# Fitting a nanobody to a Streptomyces DUF2690 domain

How does a binder grip a surface where hydroxyl groups sit beside greasy side chains? This site on a DUF2690 domain-containing protein from Streptomyces mixes serine-rich strands and loops with leucine, aromatic rings and a lysine. Burying nonpolar surface can pay, but polar groups stripped of their water need new partners.

The target sequence: MVGLSSAALLLGTIAFTAPAAEASATGTCYGSSCTGVEPNGTTCASDAITAKQVTSGGRTIQLRYSPSCRAAWGKITGASVGDWISVSNSSGAYEERRVNSGSDQHTVMVNDAGITSSACGFRNETTLLACTGSY

The starting binder, a 114-residue nanobody: QVQLVETGGGLVQPGGSLRLSCTASGFISDDDYMTWYRQAPGKQRELVAVIPDADIPFNYTDSVRGRFTISRDNTKNMVYLQMNSLKPEDTAVYYCNVNNNDSWGQGTQVTVSS

Predicted starting complex, target first:
Amino acid sequence: MVGLSSAALLLGTIAFTAPAAEASATGTCYGSSCTGVEPNGTTCASDAITAKQVTSGGRTIQLRYSPSCRAAWGKITGASVGDWISVSNSSGAYEERRVNSGSDQHTVMVNDAGITSSACGFRNETTLLACTGSY
Amino acid sequence: QVQLVETGGGLVQPGGSLRLSCTASGFISDDDYMTWYRQAPGKQRELVAVIPDADIPFNYTDSVRGRFTISRDNTKNMVYLQMNSLKPEDTAVYYCNVNNNDSWGQGTQVTVSS
């Protein structure tokens, strides 16, 4: 039950600062340790599936899921600059990202181990396009 | 074709509470997301909350955060909006929807007035 963390520089008693997340973000994460981590460049992206998807307004909104990491993220394709993609889970985690260039974007990951998640797409920050079902 | 009937609106004092209900005539599954919108006089319809799964309620509008709670019961084909700490600014016709369908119900009027 390591509060935050991890393997820290706990030299003596003072190294309580739980060094949380830095080291674990470079390799493989699992479940909640994937929250906030970029999926590309990890093993999570290597085994990812599209668990749910929906199309709306010419956009495809995908809930991407890694079975090995038990983590999920949102992906939007066919998008326009100014569109948004989000992912949320049943523990209240939420990540979003704007399409700033090109036509594709994805969020960082959220935990999906033993809980469910869903992705939603937006045109501008106020106009909901659609949400996927949950996985 | 899902048909939607909103109920539970009414006149309430500031600080009061209402619970809105939406009955859907078709089957609702875990693949469907459900929403509440509201429309005040002279304004465009705005998104209030989204629920893609019973365990993933999401309040979209900051002004209702912490006051409104969306929930759903697929076994009864129902979606709900619990509204607490109501303010005059919440006065609007409230509409539910499934999957942002183009067919809207009649809505239910909520009026918050002293």
């Amino acid at each position: 039950m390591v509060g935050l963390s991890s393997a820290a520089l706990l030299l003596g008693t003072i190294a309580f600062t739980a060094p949380a997340a830095e080291a674990s973000a470079t390799g493989t994460c699992y479940g909640s340790s994937c929250t906030g981590v970029e999926p590309n460049g990890t093993t999570c992206a290597s085994d990812a599936i599209t668990a749910k998807q929906v199309t709306s307004g010419g956009r495809t909104i995908q809930l991407r899921y890694s079975p090995s990491c038990r983590a999920a993220w949102g992906k939007i394709t066919g998008a326009s600059v100014g569109d948004w993609i989000s992912v949320s889970n049943s523990s209240g985690a939420y990540e979003e990202r704007r399409v700033n260039s090109g036509s594709d974007q994805h969020t960082v990951m959220v935990n999906d181990a033993g809980i469910t998640s869903s992705a939603c797409g937006f045109r501008n920050e106020t106009t909901l396009l659609a949400c996927t079902g949950s996985y | 074709q899902v048909q939607l009937v909103e109920t539970g609106g009414g006149l309430v004092q500031p600080g009061g509470s209402l619970r809105l209900s939406c009955t859907a005539s078709g089957f609702i599954s875990d693949d469907d997301y459900m929403t509440w919108y509201r429309q005040a006089p002279g304004k465009q319809r705005e998104l209030v909350a989204v629920i893609p799964d019973a365990d993933i309620p999401f309040n979209y509008t900051d002004s209702v955060r912490g006051r409104f709670t969306i929930s759903r019961d697929n076994t009864k084909n129902m979606v709900y909006l619990q509204m607490n700490s109501l303010k005059p600014e919440d006065t609007a016709v409230y509409y539910c929807n499934v999957n942002n369908n183009d067919s809207w119900g009649q809505g239910t009027q909520v009026t918050v007035s002293s």

Numbering runs sequentially along each chain, without an antibody numbering scheme. Every structure and binding effect here is a prediction model's presumably reasonable guess, and none has been measured. Each step makes one swap or a pair of swaps in the parent sequence, the best design up to that point.

## CDR1 and the strands it faces

The binder's Asp30 grazes the target's Gly133 and Ser134, while its Tyr33 rests on the target's Leu128, Ala130 and Cys131. Would ordering glutamate in place of Asp30, with phenylalanine in place of Tyr33, give a better binder?

Yes, a better one by prediction, and both swaps enter the parent sequence. Each new residue keeps its predecessor's contacts. Shedding a hydroxyl may suit this nonpolar patch, but the credit cannot be divided between the swaps.

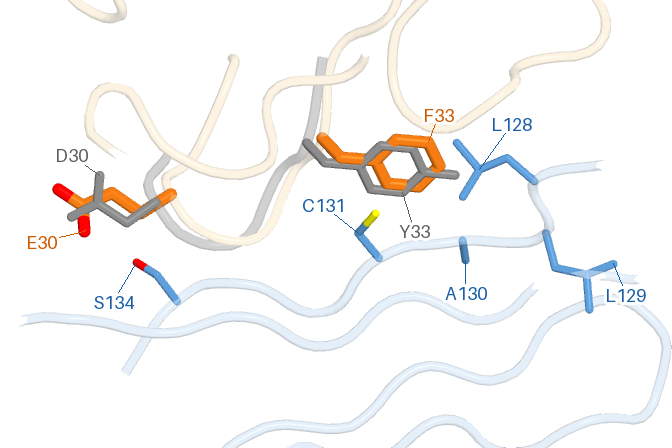
Glutamate in place of Asp30 and phenylalanine in place of Tyr33, with old side chains gray, new ones orange and the target's Leu128 to Cys131 and Ser134 blue. The close-ups each come from a single predicted structure, whose polar contacts are dashed; the description keeps to bonds found in a majority of the models.

The binder's Asp31 forms a salt bridge with the target's Lys52. Should we expect leucine in place of Asp31 to leave binding intact, or change it?

Predicted binding changes for the worse, so Asp31 stays. Leucine only brushes the target's Lys52 and Gly133. It is close to aspartate in size but uncharged, which points to the missing salt bridge as the cost.

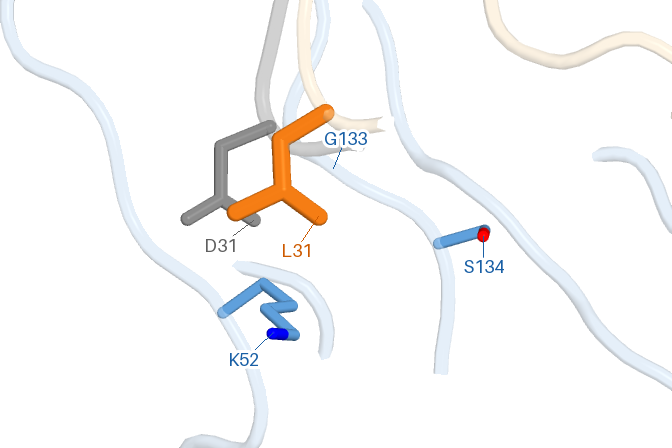
Leucine in place of Asp31, near the target's Lys52, Gly133 and Ser134.

## CDR2 and the serine-rich surface

The binder's Asp55 makes only glancing contact with the target's Ser90. Does arginine in place of Asp55 strengthen, weaken or preserve binding?

It weakens it greatly, by this estimate, and is dropped. The model cannot place the variant reliably. Reversed charge or added length could be responsible, though so faint an original contact explains little.

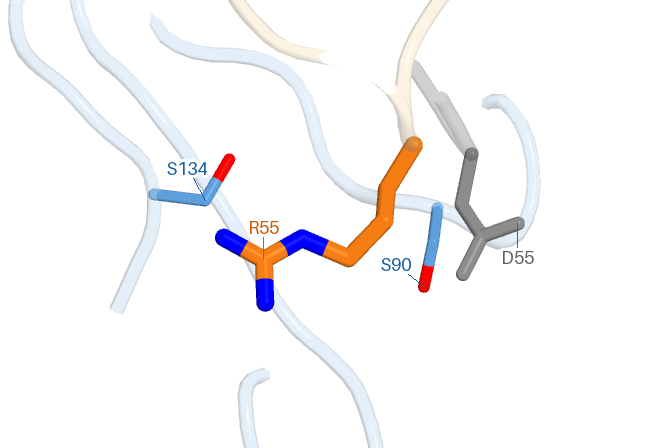
Arginine in place of Asp55, with the target's Ser90 and Ser134.

Suppose the budget covers only variants that improve binding. Does leucine in place of Asp55, at that same light contact with the target's Ser90, qualify?

It doesn't; predicted binding goes down, though less than with arginine. Leucine skims the target's Ser90 and Thr116. Both replacements remove a carboxylate, which may suit these hydroxyl-bearing neighbors, and Asp55 remains.

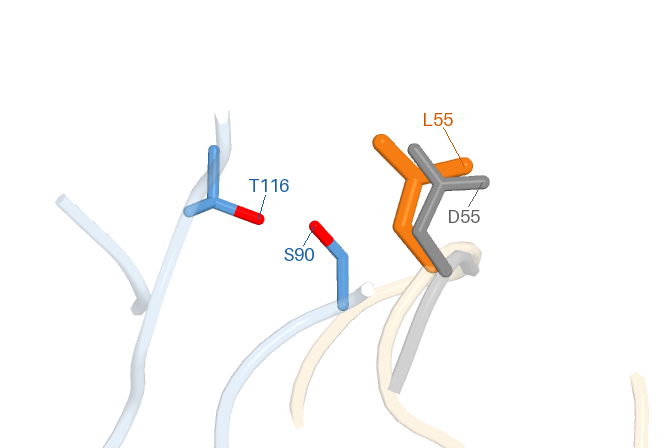
Leucine in place of Asp55, beside the target's Ser90 and Thr116.

The binder's Ile56 nestles against the target's Ser88, Asn89, Ser90, Thr116 and Ser117. Would serine in place of Ile56 make a better binder?

No, a far worse one in the model, which finds no dependable binding arrangement. Ile56 stays. Polar residues also offer backbone and carbon atoms to lean on, and isoleucine probably fills a space among them that serine cannot.

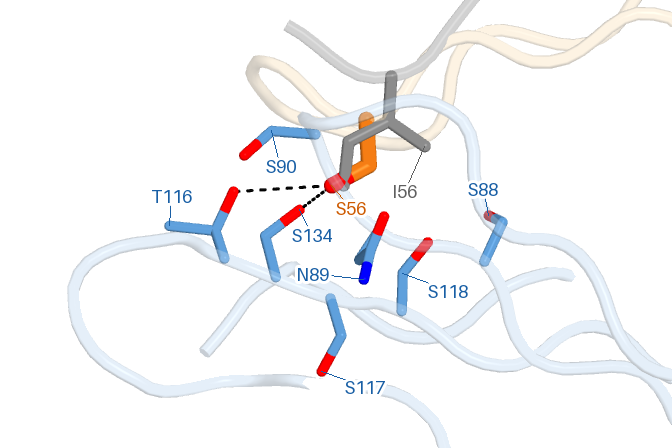
Serine in place of Ile56, amid the target's Ser88 to Ser90, Thr116 to Ser118 and Ser134.

The binder's Pro52 sits against the target's Ser118 and Cys131. Should phenylalanine in place of Pro52 leave binding intact, or change it?

Expected binding changes sharply for the worse, and proline is retained. No convincing complex emerges. The large ring may not fit, and the swap also removes the backbone constraint with which proline may shape CDR2.

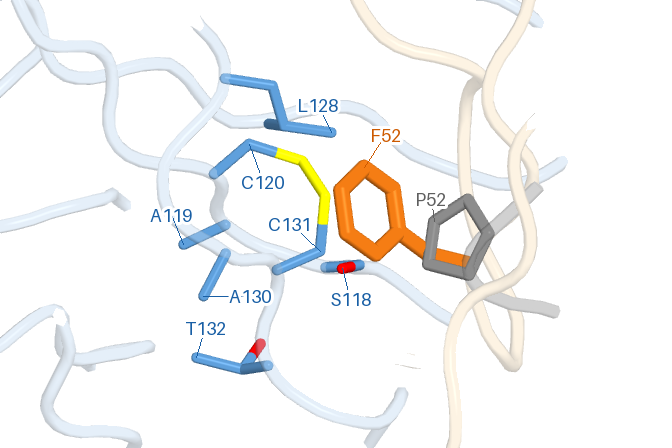
Phenylalanine in place of Pro52, laid onto the parent's pose by the target's Ser118 to Cys120, Leu128 and Ala130 to Thr132.

## Contacts across CDR1 and CDR2

The binder's Phe33 covers the target's Leu128, Ala130 and Cys131. What is your best estimate for isoleucine in place of Phe33: stronger, weaker or unchanged binding?

Much weaker, the model estimates, so Phe33 stays. The variant's position on the target is uncertain. Being nonpolar seems insufficient here, and a flat ring probably covers the patch better than a branched chain.

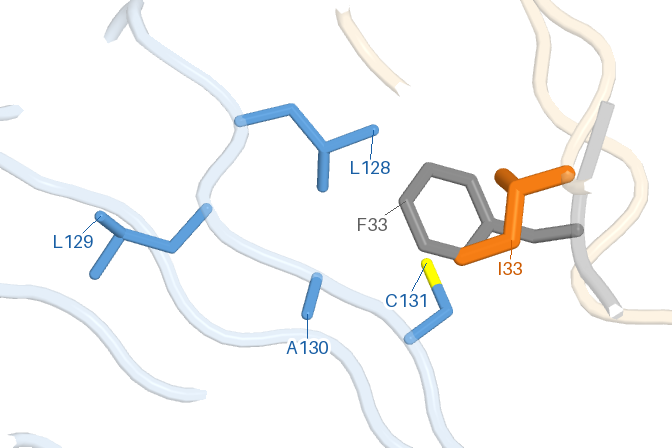
Isoleucine in place of Phe33, facing the target's Leu128 to Cys131.

The next step puts histidine in place of Asp31, the partner of the target's Lys52, and tryptophan in place of Phe33, on the target's Leu128, Ala130 and Cys131. Does the pair earn a share of a budget reserved for improvements?

It doesn't; computed binding falls steeply, and neither swap is kept. The model offers no trustworthy placement. Histidine lacks the negative charge and tryptophan may be too broad, but their effects cannot be separated.

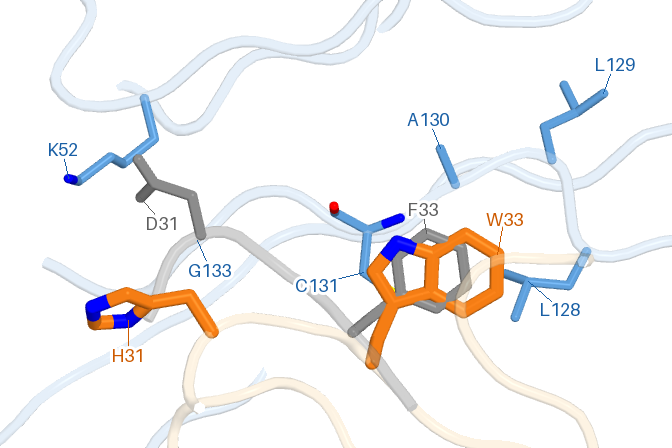
Histidine in place of Asp31 and tryptophan in place of Phe33, with the target's Lys52, Leu128 to Cys131 and Gly133.

The binder's Asp53 lies against the target's Ser134 and hydrogen-bonds to it, while its Phe58 leans on the target's Ser88 and Tyr94. Would ordering glutamate in place of Asp53, with valine in place of Phe58, give a better binder?

No, a much worse one by prediction, and the parent sequence stands. The variant has no reliable docking position. One side chain grows and another shrinks, and this step alone cannot say which matters.

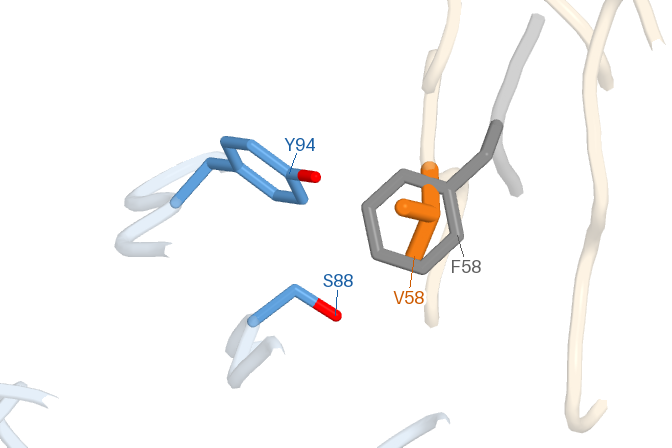
Valine in place of Phe58, one of this step's swaps, near the target's Ser88 and Tyr94.

## CDR2 by the target's C-terminal end

Should we expect serine in place of Asp53, the binder residue hydrogen-bonded to the target's Ser134, to leave binding intact or change it?

Predicted binding changes for the better, and Ser53 joins the parent sequence. It only just reaches the target's Ser134, and the hydrogen bond is gone, so the contacts do not explain the gain. Perhaps a small, neutral residue is easier to accommodate here than a carboxylate.

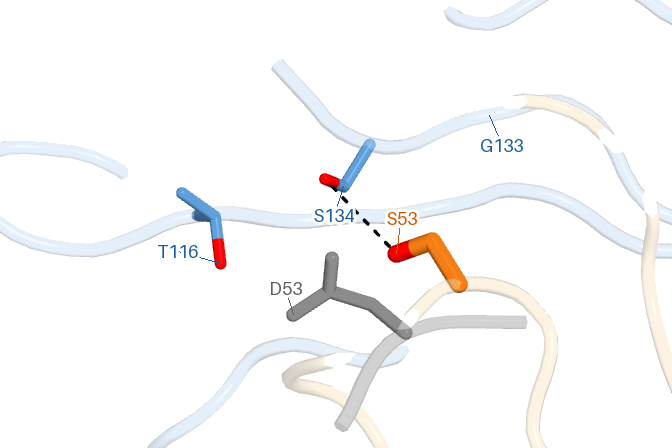
Serine in place of Asp53, near the target's Thr116, Gly133 and Ser134.

The binder's Pro52 meets the target's Ser118 and Cys131, and its Ser53 grazes the target's Ser134. Does threonine in place of Pro52, with glutamine in place of Ser53, strengthen, weaken or preserve binding?

It weakens it severely, by this estimate, and both swaps are discarded. The model cannot settle on a complex. Losing proline's ring, lengthening its neighbor, or both could be at fault.

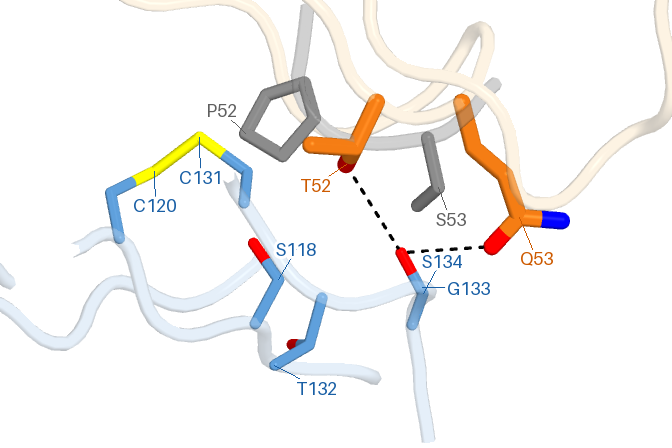
Threonine in place of Pro52 and glutamine in place of Ser53, with the target's Ser118, Cys120 and Cys131 to Ser134.

If only improvements get funded, does serine in place of Pro52, against the target's Ser118 and Cys131, qualify?

It doesn't; modelled binding drops a long way, and Pro52 stays. Serine hydrogen-bonds to the target's Ser118 but gives up proline's close fit against that residue and Cys131. Since a small replacement fares badly too, bulk alone is unlikely to explain this position's sensitivity.

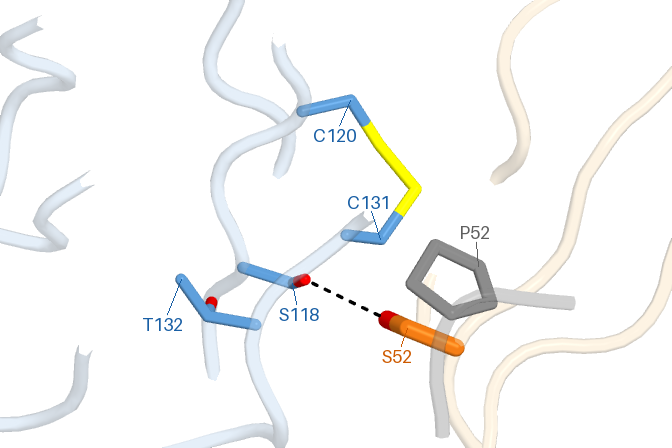
Serine in place of Pro52, beside the target's Ser118, Cys120, Cys131 and Thr132.

Tyrosine offers both a ring and a hydroxyl. Would tyrosine in place of Pro52, at the same contact with the target's Ser118 and Cys131, make a better binder?

No, the prediction is far worse, with no credible bound arrangement, and the swap is set aside. The common thread is probably the loss of proline's compact shape and rigid backbone.

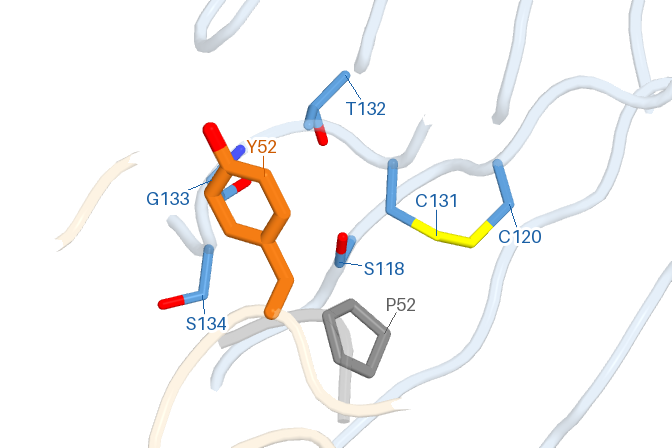
Tyrosine in place of Pro52, with the target's Ser118, Cys120 and Cys131 to Ser134.

## CDR3 and the length of CDR2

In CDR3, the binder's Asn100 hydrogen-bonds to the backbone of the target's Leu128. Should aspartate in place of Asn100 leave binding intact, or change it?

Expected binding changes for the worse, so Asn100 remains. Aspartate keeps only a faint contact with that leucine. Asparagine's amide can donate a hydrogen bond where a carboxylate cannot, which may be what this backbone needs.

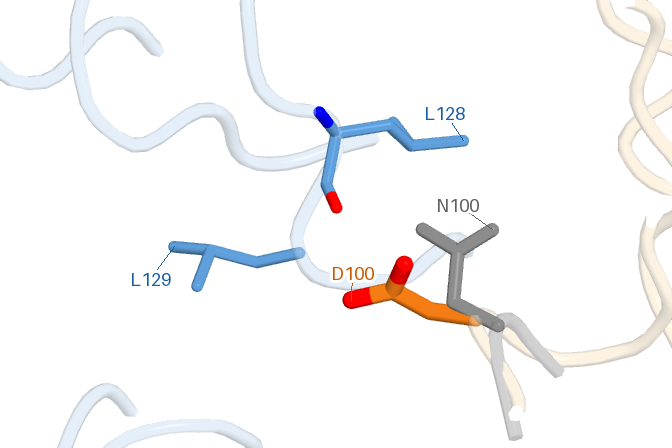
Aspartate in place of Asn100, near the target's Leu128 and Leu129.

The binder's Phe58 now rests on the target's Tyr94. Does valine in place of Phe58, this time alone, strengthen, weaken or preserve binding?

It strengthens it, by this estimate, and Val58 enters the parent sequence. Valine still meets the target's Tyr94, and the binder's framework Tyr60 gains contact with the target's Trp84 and Tyr94. The smaller side chain plausibly lets that ring settle in. This casts suspicion on Glu53 in the earlier pairing, although valine is now tested alongside Ser53 rather than Asp53.

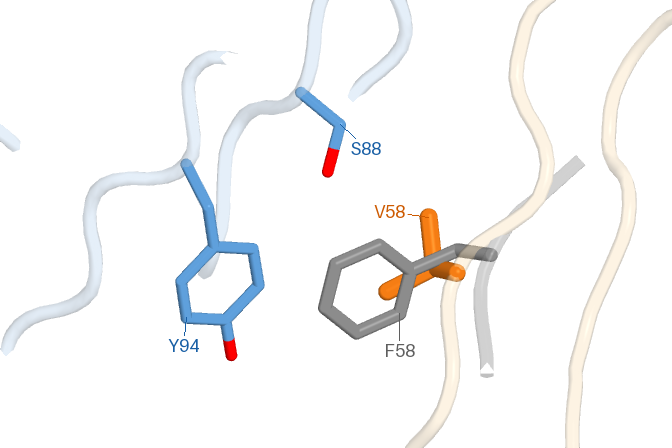
Valine in place of Phe58, beside the target's Ser88 and Tyr94.

The binder's Val50 presses on the target's Leu128. With money only for improvements, does isoleucine in place of Val50 qualify?

It doesn't; predicted binding goes far down, and Val50 stays. Isoleucine reaches the target's Phe122 as well as Leu128, and the binder's Ser53 gains a hydrogen bond to the target's Ser134. However, the binder's Val58 and Tyr60 part from the target's Tyr94, and its Asp55 leaves the target's Ser90. One extra carbon seems to shift the whole fit.

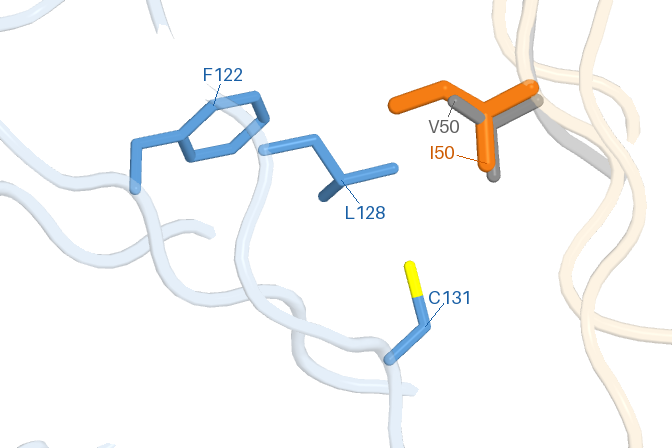
Isoleucine in place of Val50, with the target's Phe122, Leu128 and Cys131.

Would ordering phenylalanine in place of Asn100, the binder's link to the backbone of the target's Leu128, give a better binder?

No, a far worse one as computed, so asparagine is kept. The model cannot position this variant with any assurance. Like aspartate, phenylalanine has no side-chain donor, and its bulk may add to the trouble.

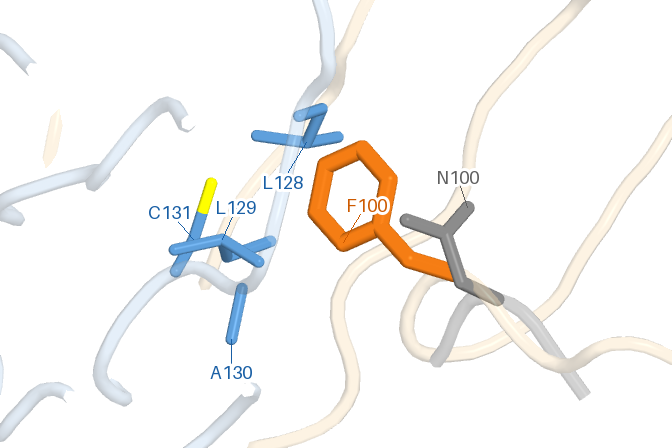
Phenylalanine in place of Asn100, laid onto the parent's pose by the target's Leu128 to Cys131.

The binder's Pro52 lies on the target's Ser118 and Cys131, and its Ile56 on the target's Ser88 to Ser90, Thr116 and Ser117. Should serine in place of Pro52, with tyrosine in place of Ile56, leave binding intact or change it?

Predicted binding changes greatly for the worse, and neither swap is carried forward. Ser52 hardly reaches the target's Ser118 and Ser134. Tyr56 rests on the target's Ser88 to Ser90 and hydrogen-bonds to Ser118 and to the backbone at Ser88 and Ser118. The binder's Ser53 and Asn100 also gain hydrogen bonds, but its Asp55 loses the target's Ser90 and Thr116, and its Val58 loses the target's Tyr94. Serine at 52 already fares very badly alone, so tyrosine's own effect is unclear.

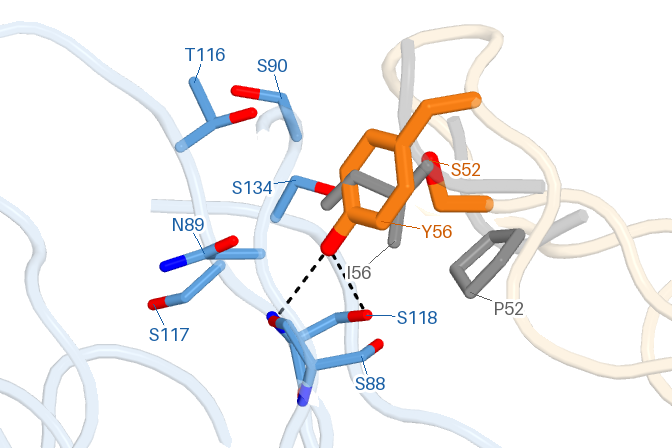
Serine in place of Pro52 and tyrosine in place of Ile56, amid the target's Ser88 to Ser90, Thr116 to Ser118 and Ser134.

## The interface as a whole

The best design overall carries glutamate in place of Asp30, phenylalanine in place of Tyr33, serine in place of Asp53 and valine in place of Phe58. It is predicted to bind far better than the starting nanobody, though confidence in its modelled interface is only moderate.

Its sequence: QVQLVETGGGLVQPGGSLRLSCTASGFISEDDFMTWYRQAPGKQRELVAVIPSADIPVNYTDSVRGRFTISRDNTKNMVYLQMNSLKPEDTAVYYCNVNNNDSWGQGTQVTVSS

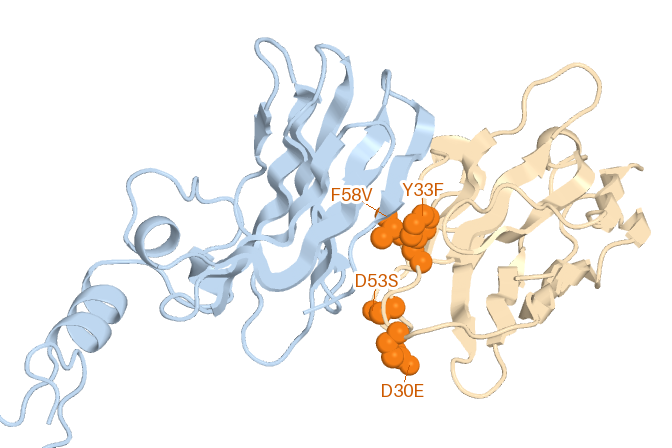
The whole final complex, with the target pale blue, the binder pale orange and the side chains that differ from the start as orange spheres.

What does this target want? The predictions favor a closely fitted nonpolar center: the binder's Phe33 over the target's Leu128, Ala130 and Cys131, Val50 on its Leu128, Pro52 on its Ser118 and Cys131, and Ile56 along its Ser88 to Ser90, Thr116 and Ser117. A compact Val58 appears to help the binder's Tyr60, which meets the target's Trp84, Tyr94 and Phe122 and hydrogen-bonds to its Ser86. The binder's Leu47, never varied, also rests on the target's Phe122 and Leu128.

Around that center, they favor Asp31 for the target's Lys52, Asp55 for its Ser90 and Thr116, the amide of Asn100 for its Leu128 backbone, and a small, neutral residue at binder position 53. They argue against replacing the binder's Pro52, enlarging Val50, shrinking Ile56, losing the ring at 33 or removing those polar partners. In these models, extra hydrogen bonds do not make up for a disturbed fit.